User: How can a binder cover a mostly helical site where exposed hydrophobic side chains lie among charged ones? The target is a PIN domain-containing protein from a Micrarchaeota archaeon, possibly just one domain of it.

Target: MATKICLDTDVVLDFFKGDMKTVQKIKQYSQADKLCLTSLSYFELLTVIRGSPRWEIVNIVEKMEMLDFDRKAAVRASKIYENAVETHLQLGMRELVIASVCISNKALLLTGKRQPYEGIKGLKFV

Starting 79-residue minibinder: MSEVEEELARRYPVLFAAILTFEMILAAAENNSPEEVRRRIRELREAIEVLRRYGSDPRYRKAIALVESLLRDEEARLQ

Backbone model:
Amino acid sequence: MATKICLDTDVVLDFFKGDMKTVQKIKQYSQADKLCLTSLSYFELLTVIRGSPRWEIVNIVEKMEMLDFDRKAAVRASKIYENAVETHLQLGMRELVIASVCISNKALLLTGKRQPYEGIKGLKFV
Amino acid sequence: MSEVEEELARRYPVLFAAILTFEMILAAAENNSPEEVRRRIRELREAIEVLRRYGSDPRYRKAIALVESLLRDEEARLQ
């Protein structure tokens, strides 16, 4: 079965800015793996992208498999939160939601910044 | 190429090339028959021609480089 590669918001933005390293990575992973996007990243893209080409970007991004923050992901997020409290891990709400969705879907996270996610048990990176 | 796509290529050449890259990724996941690959090659060559009309500033050179990379990928599928 194809591996799911979940694109964080910053990776999607770098891709549409034409960052060559990001473009090459996405082309490489798309050959054998399935590209996915969390609905939280979709929301972030809707709020960050402004101006005339916004809908062109949104229309193409919507063609990726969308991974929702559903009830199963919410249960996972509560477990990650409890562990973060116990271990004094500083964890932002966006990272908690994205990580829980990735873990629930057995997806690998592709992100430009791993540090905000460090310490989350079960989260795997590309 | 549509008037909307040409306008995008003119105003936002790097974005145009990135969108085209993403479309080619999706297309290649669906169908890689020689006929379809040749159609995509023609589309990519047309895109390069359009981008070249607008000059040689860094945005258009970058966009052309992106689309040329796509063209090489598609040409390799026929070998």

Reply: It has to bury the greasy surface while leaving the charges access to water or a partner. Every structure and binding change here is a computed prediction rather than an observation.

User: Binder L26, in helix 2, rests against target K63. Tighter or looser binding after L26E?

Reply: Looser, as predicted. E26 forms a salt bridge with K63, but neighbouring contacts shift and binder I19 leaves target F16. The charge pair apparently cannot make up for losing leucine.

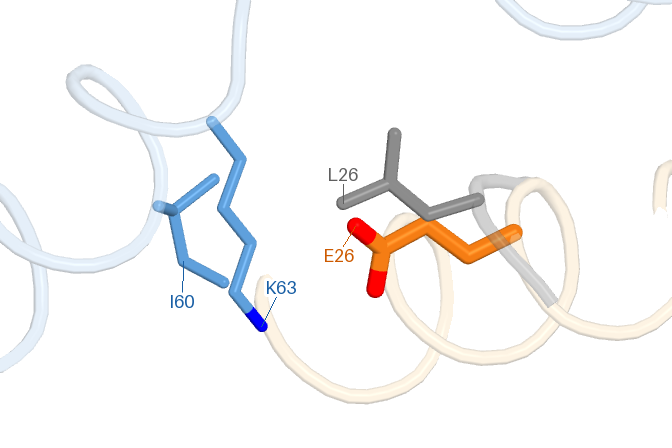
L26E near target I60 and K63, with the old side chain gray, the new one orange and target residues blue. Dashes in these pictures mark polar contacts in a single prediction; a bond that most other predictions lack is treated as absent in the text.

User: Binder loop residue Y12 touches target P53, while I25 meets target K27 and S30. Would dropping Y12M with I25E mean missing a better binder?

Reply: No, predicted binding falls sharply, with no reliable placement on the target. Either replacement could be responsible.

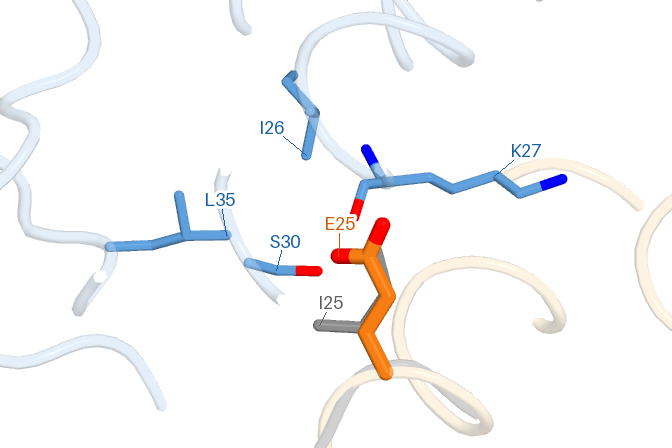
I25E overlaid on the earlier pose, near target I26, K27, S30 and L35.

User: Binder L66, in helix 4, contacts target M20 and V23. Would L66I bind any differently?

Reply: Yes, more weakly in the model. I66 keeps M20 and reaches target G18 but loses V23, suggesting that leucine's shape fits better.

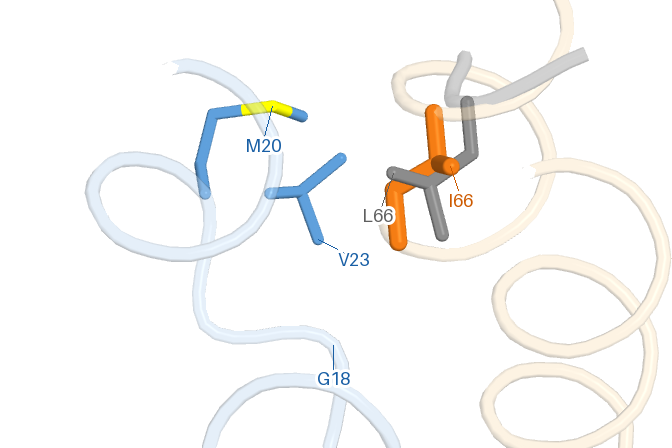
L66I beside target G18, M20 and V23.

User: Binder L15 nestles against target F16, P53 and I57. Tighter or looser with L15F plus L66K?

Reply: Much looser by prediction, and no convincing complex emerges. Crowding at 15 or charge beside target M20 and V23 might explain it.

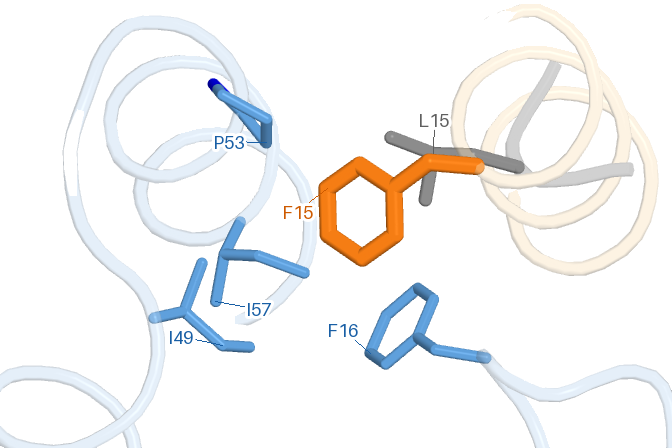
L15F among target F16, I49, P53 and I57.

User: Binder V14 grazes target F16, K17 and G18, while F22 lies against target F15, I60 and M64. Would I miss an improvement by dropping V14L with F22V?

Reply: No, expect far weaker binding. The candidate's position is uncertain. Valine may leave hydrophobic surface uncovered, though its effect is not isolated.

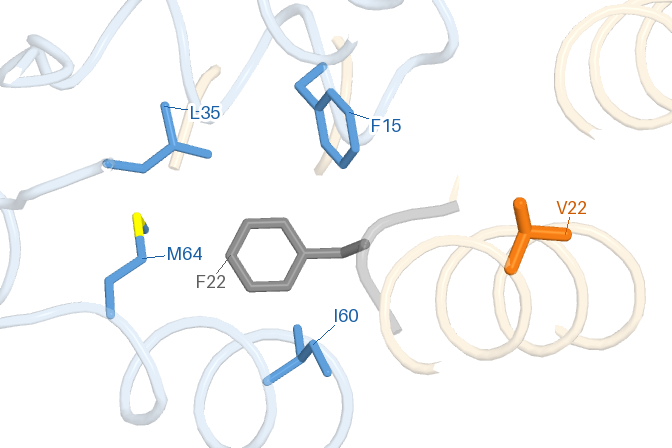
F22V overlaid on the earlier pose, near target F15, L35, I60 and M64.

User: Binder E23 touches target I60, and L26 touches target K63. Would E23Y with L26Y change binding?

Reply: Yes, modelled binding is much weaker, without a dependable pose. One or both rings may be too bulky here.

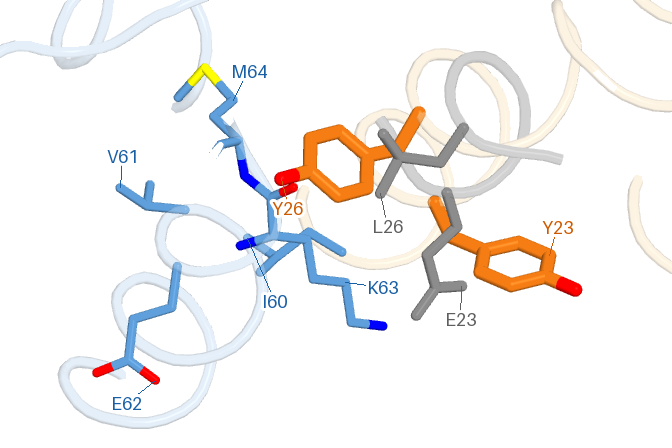
E23Y and L26Y overlaid on the earlier pose, near target I60, K63 and M64.

User: Tighter or looser after F22Y with L26R, which replace residues facing target F15, I60, K63 and M64?

Reply: Far looser, the model says, and it cannot place the binder confidently. Both replacements add polarity near hydrophobic surface, a plausible cost. The starting sequence remains the best design so far.

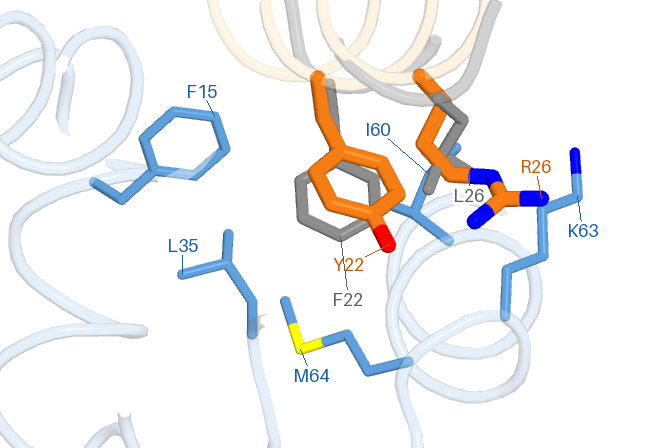
F22Y and L26R near target F15, I60, K63 and M64.

User: Binder L20 has no lasting target contact. K62, in helix 4, hydrogen-bonds to the target's K17 backbone and touches G18. Would dropping L20I with K62H forfeit a better binder?

Reply: Yes, predicted binding improves, and both carry forward. H62 hydrogen-bonds to the target's G18 backbone and leans on M20. Binder F22 gains target F16, and I25 trades target S30 for F15. Histidine may suit this loop edge, but L20I could contribute indirectly.

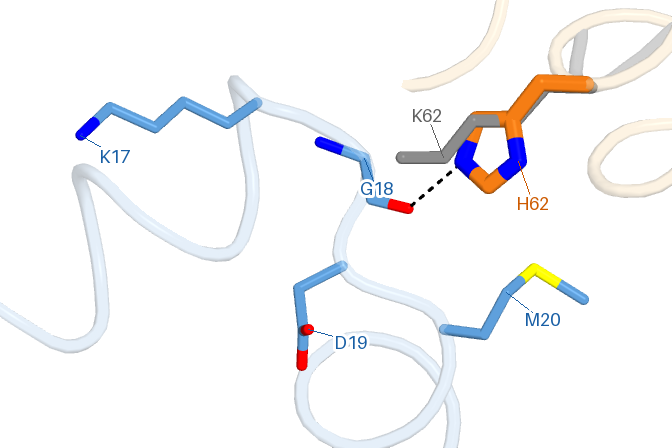
K62H beside target K17, G18, D19 and M20.

User: Binder F22 now contacts target F15, F16, I60 and M64. Would F22M bind differently from the best design so far?

Reply: Yes, more strongly by prediction, so it stays. M22 retains F15 and I60, gives up F16 and M64, and reaches target L35. A long, flexible, nonpolar chain probably follows this surface better than a rigid ring.

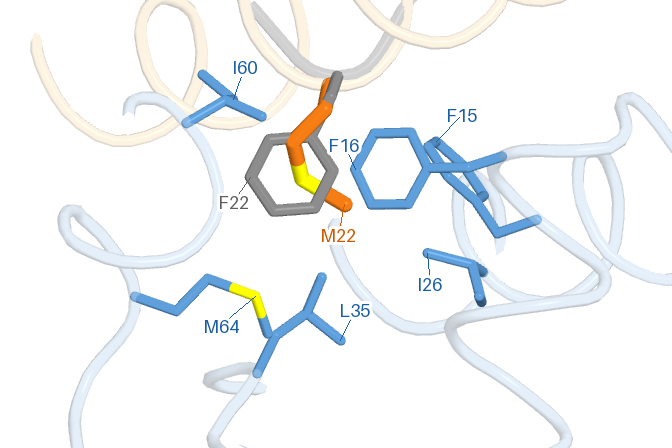
F22M among target F15, F16, L35, I60 and M64.

User: Binder A18 sits against target F15 and F16. Tighter or looser after A18S?

Reply: Neither, really, in the model, so alanine remains. S18 keeps those contacts and hydrogen-bonds to both residues' backbones, perhaps just repaying the cost of removing its hydroxyl from water.

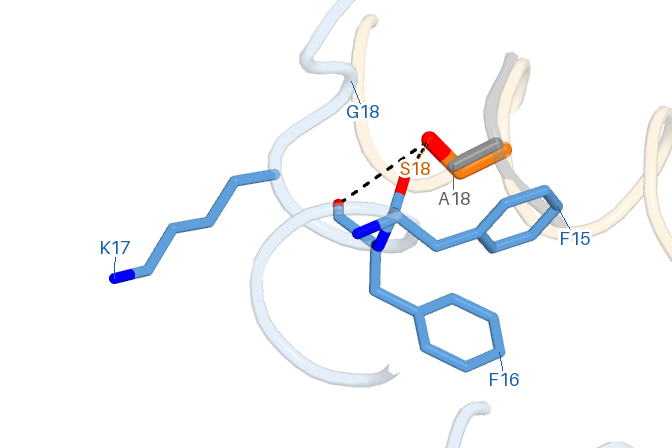
A18S beside target F15, F16, K17 and G18.

User: Binder I25 rests on target K27, which binder L70 only brushes. Would skipping I25V with L70F mean missing an improvement?

Reply: No, computed binding declines steeply. F70 meets target V23 and K27, but V25 merely skims target S30 and L35, and binder T21 loses target F15 and K27. Lost helix 2 packing may outweigh the ring's gains.

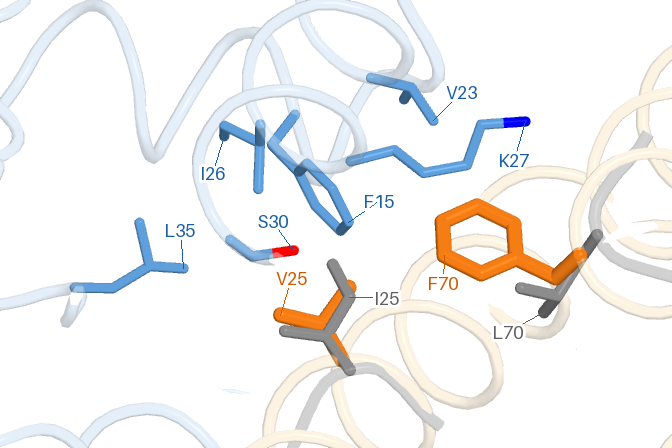
I25V and L70F near target V23, K27, S30 and L35.

User: Binder E23 contacts target I60, and L66 now covers target G18, M20 and V23. Would E23R with L66I bind any differently?

Reply: Yes, more weakly as modelled. R23 scarcely reaches I60, and I66 keeps only M20. This echoes L66I alone, leaving arginine's share unclear.

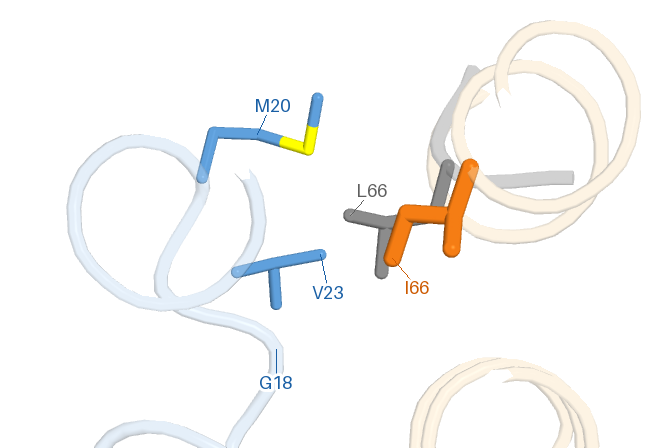
L66I near target G18, M20 and V23.

User: Binder I19 touches target F16 and E56, and D73 forms a salt bridge with target K27. Tighter or looser after I19W with D73E?

Reply: Much looser, by prediction. E73 keeps the bridge. W19 contacts target E56 and I60 and hydrogen-bonds to the E56 backbone, but leaves F16. Binder Y12 also loses a hydrogen bond to the target's S52 backbone. Tryptophan's bulk is a plausible but unproven cause.

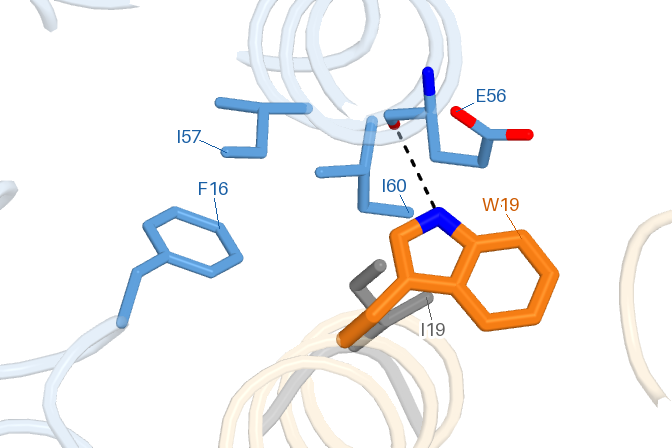
I19W among target F16, E56, I57 and I60.

User: Binder T21 lies against target F15 and K27. Would dropping T21P cost me a better candidate?

Reply: No, expected binding is far weaker, with no trustworthy arrangement. Proline lacks the backbone hydrogen a helix needs and probably distorts helix 2.

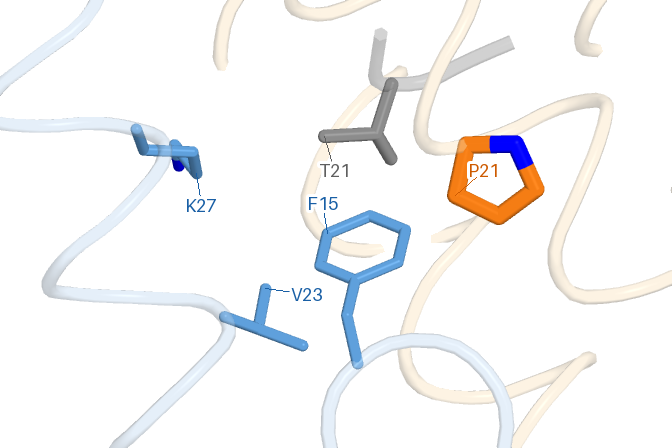
T21P near target F15, V23 and K27.

User: Would L66N, replacing the leucine over target G18, M20 and V23, alter binding?

Reply: Yes, it weakens in the prediction. N66 holds no steady contact with the target, presumably because a short polar amide suits this greasy patch poorly.

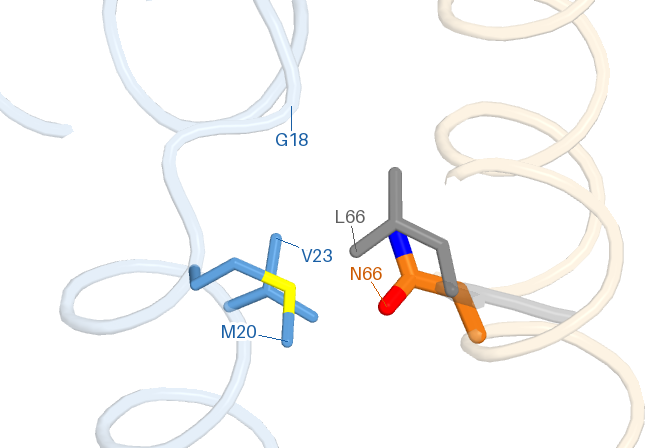
L66N beside target G18, M20 and V23.

User: Binder L26 now touches target I60 and K63. Tighter or looser with L26E in this background?

Reply: Far looser in the model, with no well-defined complex. The penalty exceeds the earlier one, possibly because leucine now also covers nonpolar I60.

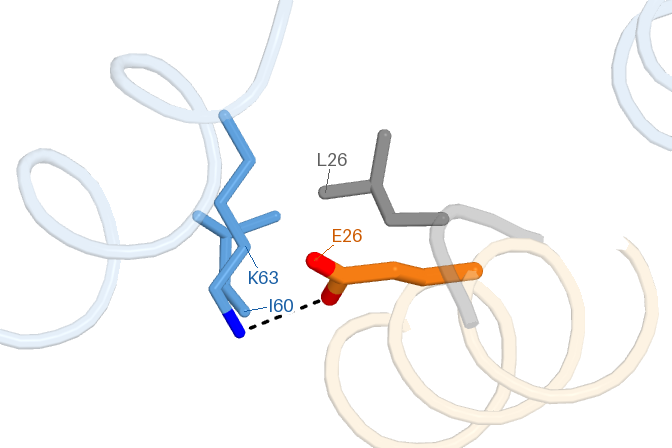
L26E near target I60 and K63.

User: Binder A18 faces target F15 and F16, and I25 meets target K27. Would I miss a better binder by dropping A18K with I25V?

Reply: No, predicted binding drops greatly, and the pose is unresolved. Lysine may not fit where alanine and serine do, though I25V also appears in another much weaker candidate.

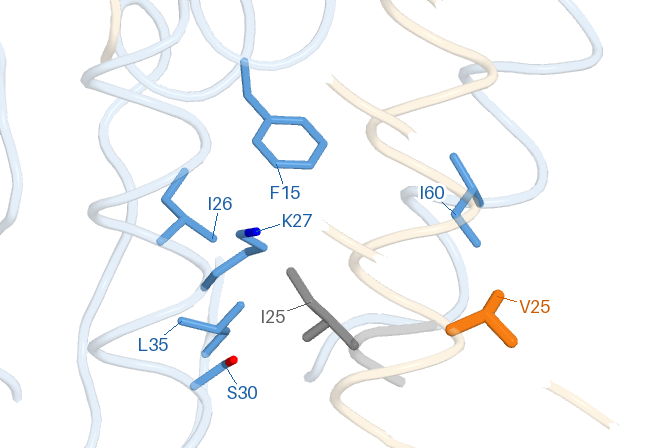
I25V overlaid on the earlier pose, near target F15, K27, S30 and L35.

User: Binder V4, in helix 1, hardly reaches target E56, and L70 grazes target K27. Would V4R with L70Q bind differently?

Reply: Yes, more strongly as computed, and both are kept. R4 forms a salt bridge with E56, while Q70 still only brushes K27. Binder L26 gains target M64, and T21 loses K27. The bridge is the likeliest explanation, although neither replacement is tried alone.

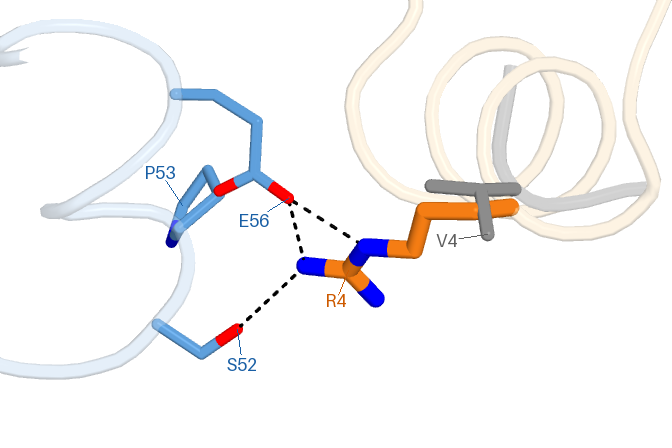
V4R near target S52, P53 and E56.

User: Which design is best overall?

Reply: The one carrying V4R, L20I, F22M, K62H and L70Q. It is predicted to bind far better than the start, with a confidently modelled interface.

Its sequence: MSEREEELARRYPVLFAAIITMEMILAAAENNSPEEVRRRIRELREAIEVLRRYGSDPRYRHAIALVESQLRDEEARLQ

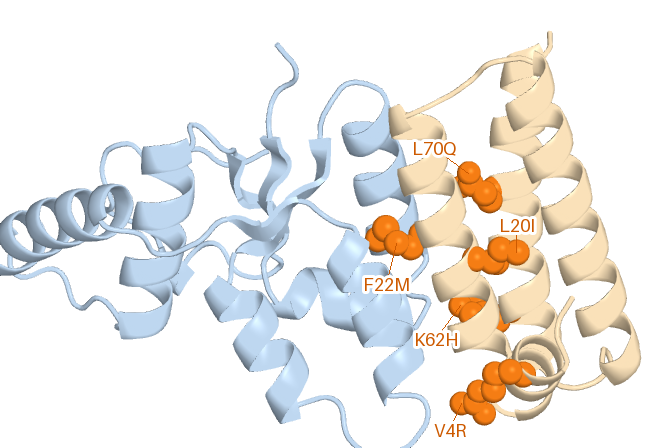
The whole final complex, with the target pale blue, the binder pale orange and side chains that differ from the start as orange spheres.

User: What does this target want from a binder?

Reply: The predictions favor a largely nonpolar helix 2 face over target F15, F16, I57, I60 and M64. That means aliphatic binder residues L15, I19, I25 and L26, flexible methionine at 22, and small alanine or serine at 18. On helix 4, they favor leucine at 66 against target M20 and V23.

Around this core, the best design places polar partners: R4 pairs with target E56, H62 bonds to the target's G18 backbone, S69 bonds to target Q24 and K27, and D73 pairs with K27. Their individual contributions remain uncertain.

The predictions argue against glutamate at binder position 26, isoleucine or asparagine at 66, and proline at 21. Larger residues at 15, 18 and 19 and valine at 22 or 25 also look risky, though that evidence comes from paired replacements. Overall, they favor adding polar contacts at the rim while preserving close hydrophobic packing in the centre.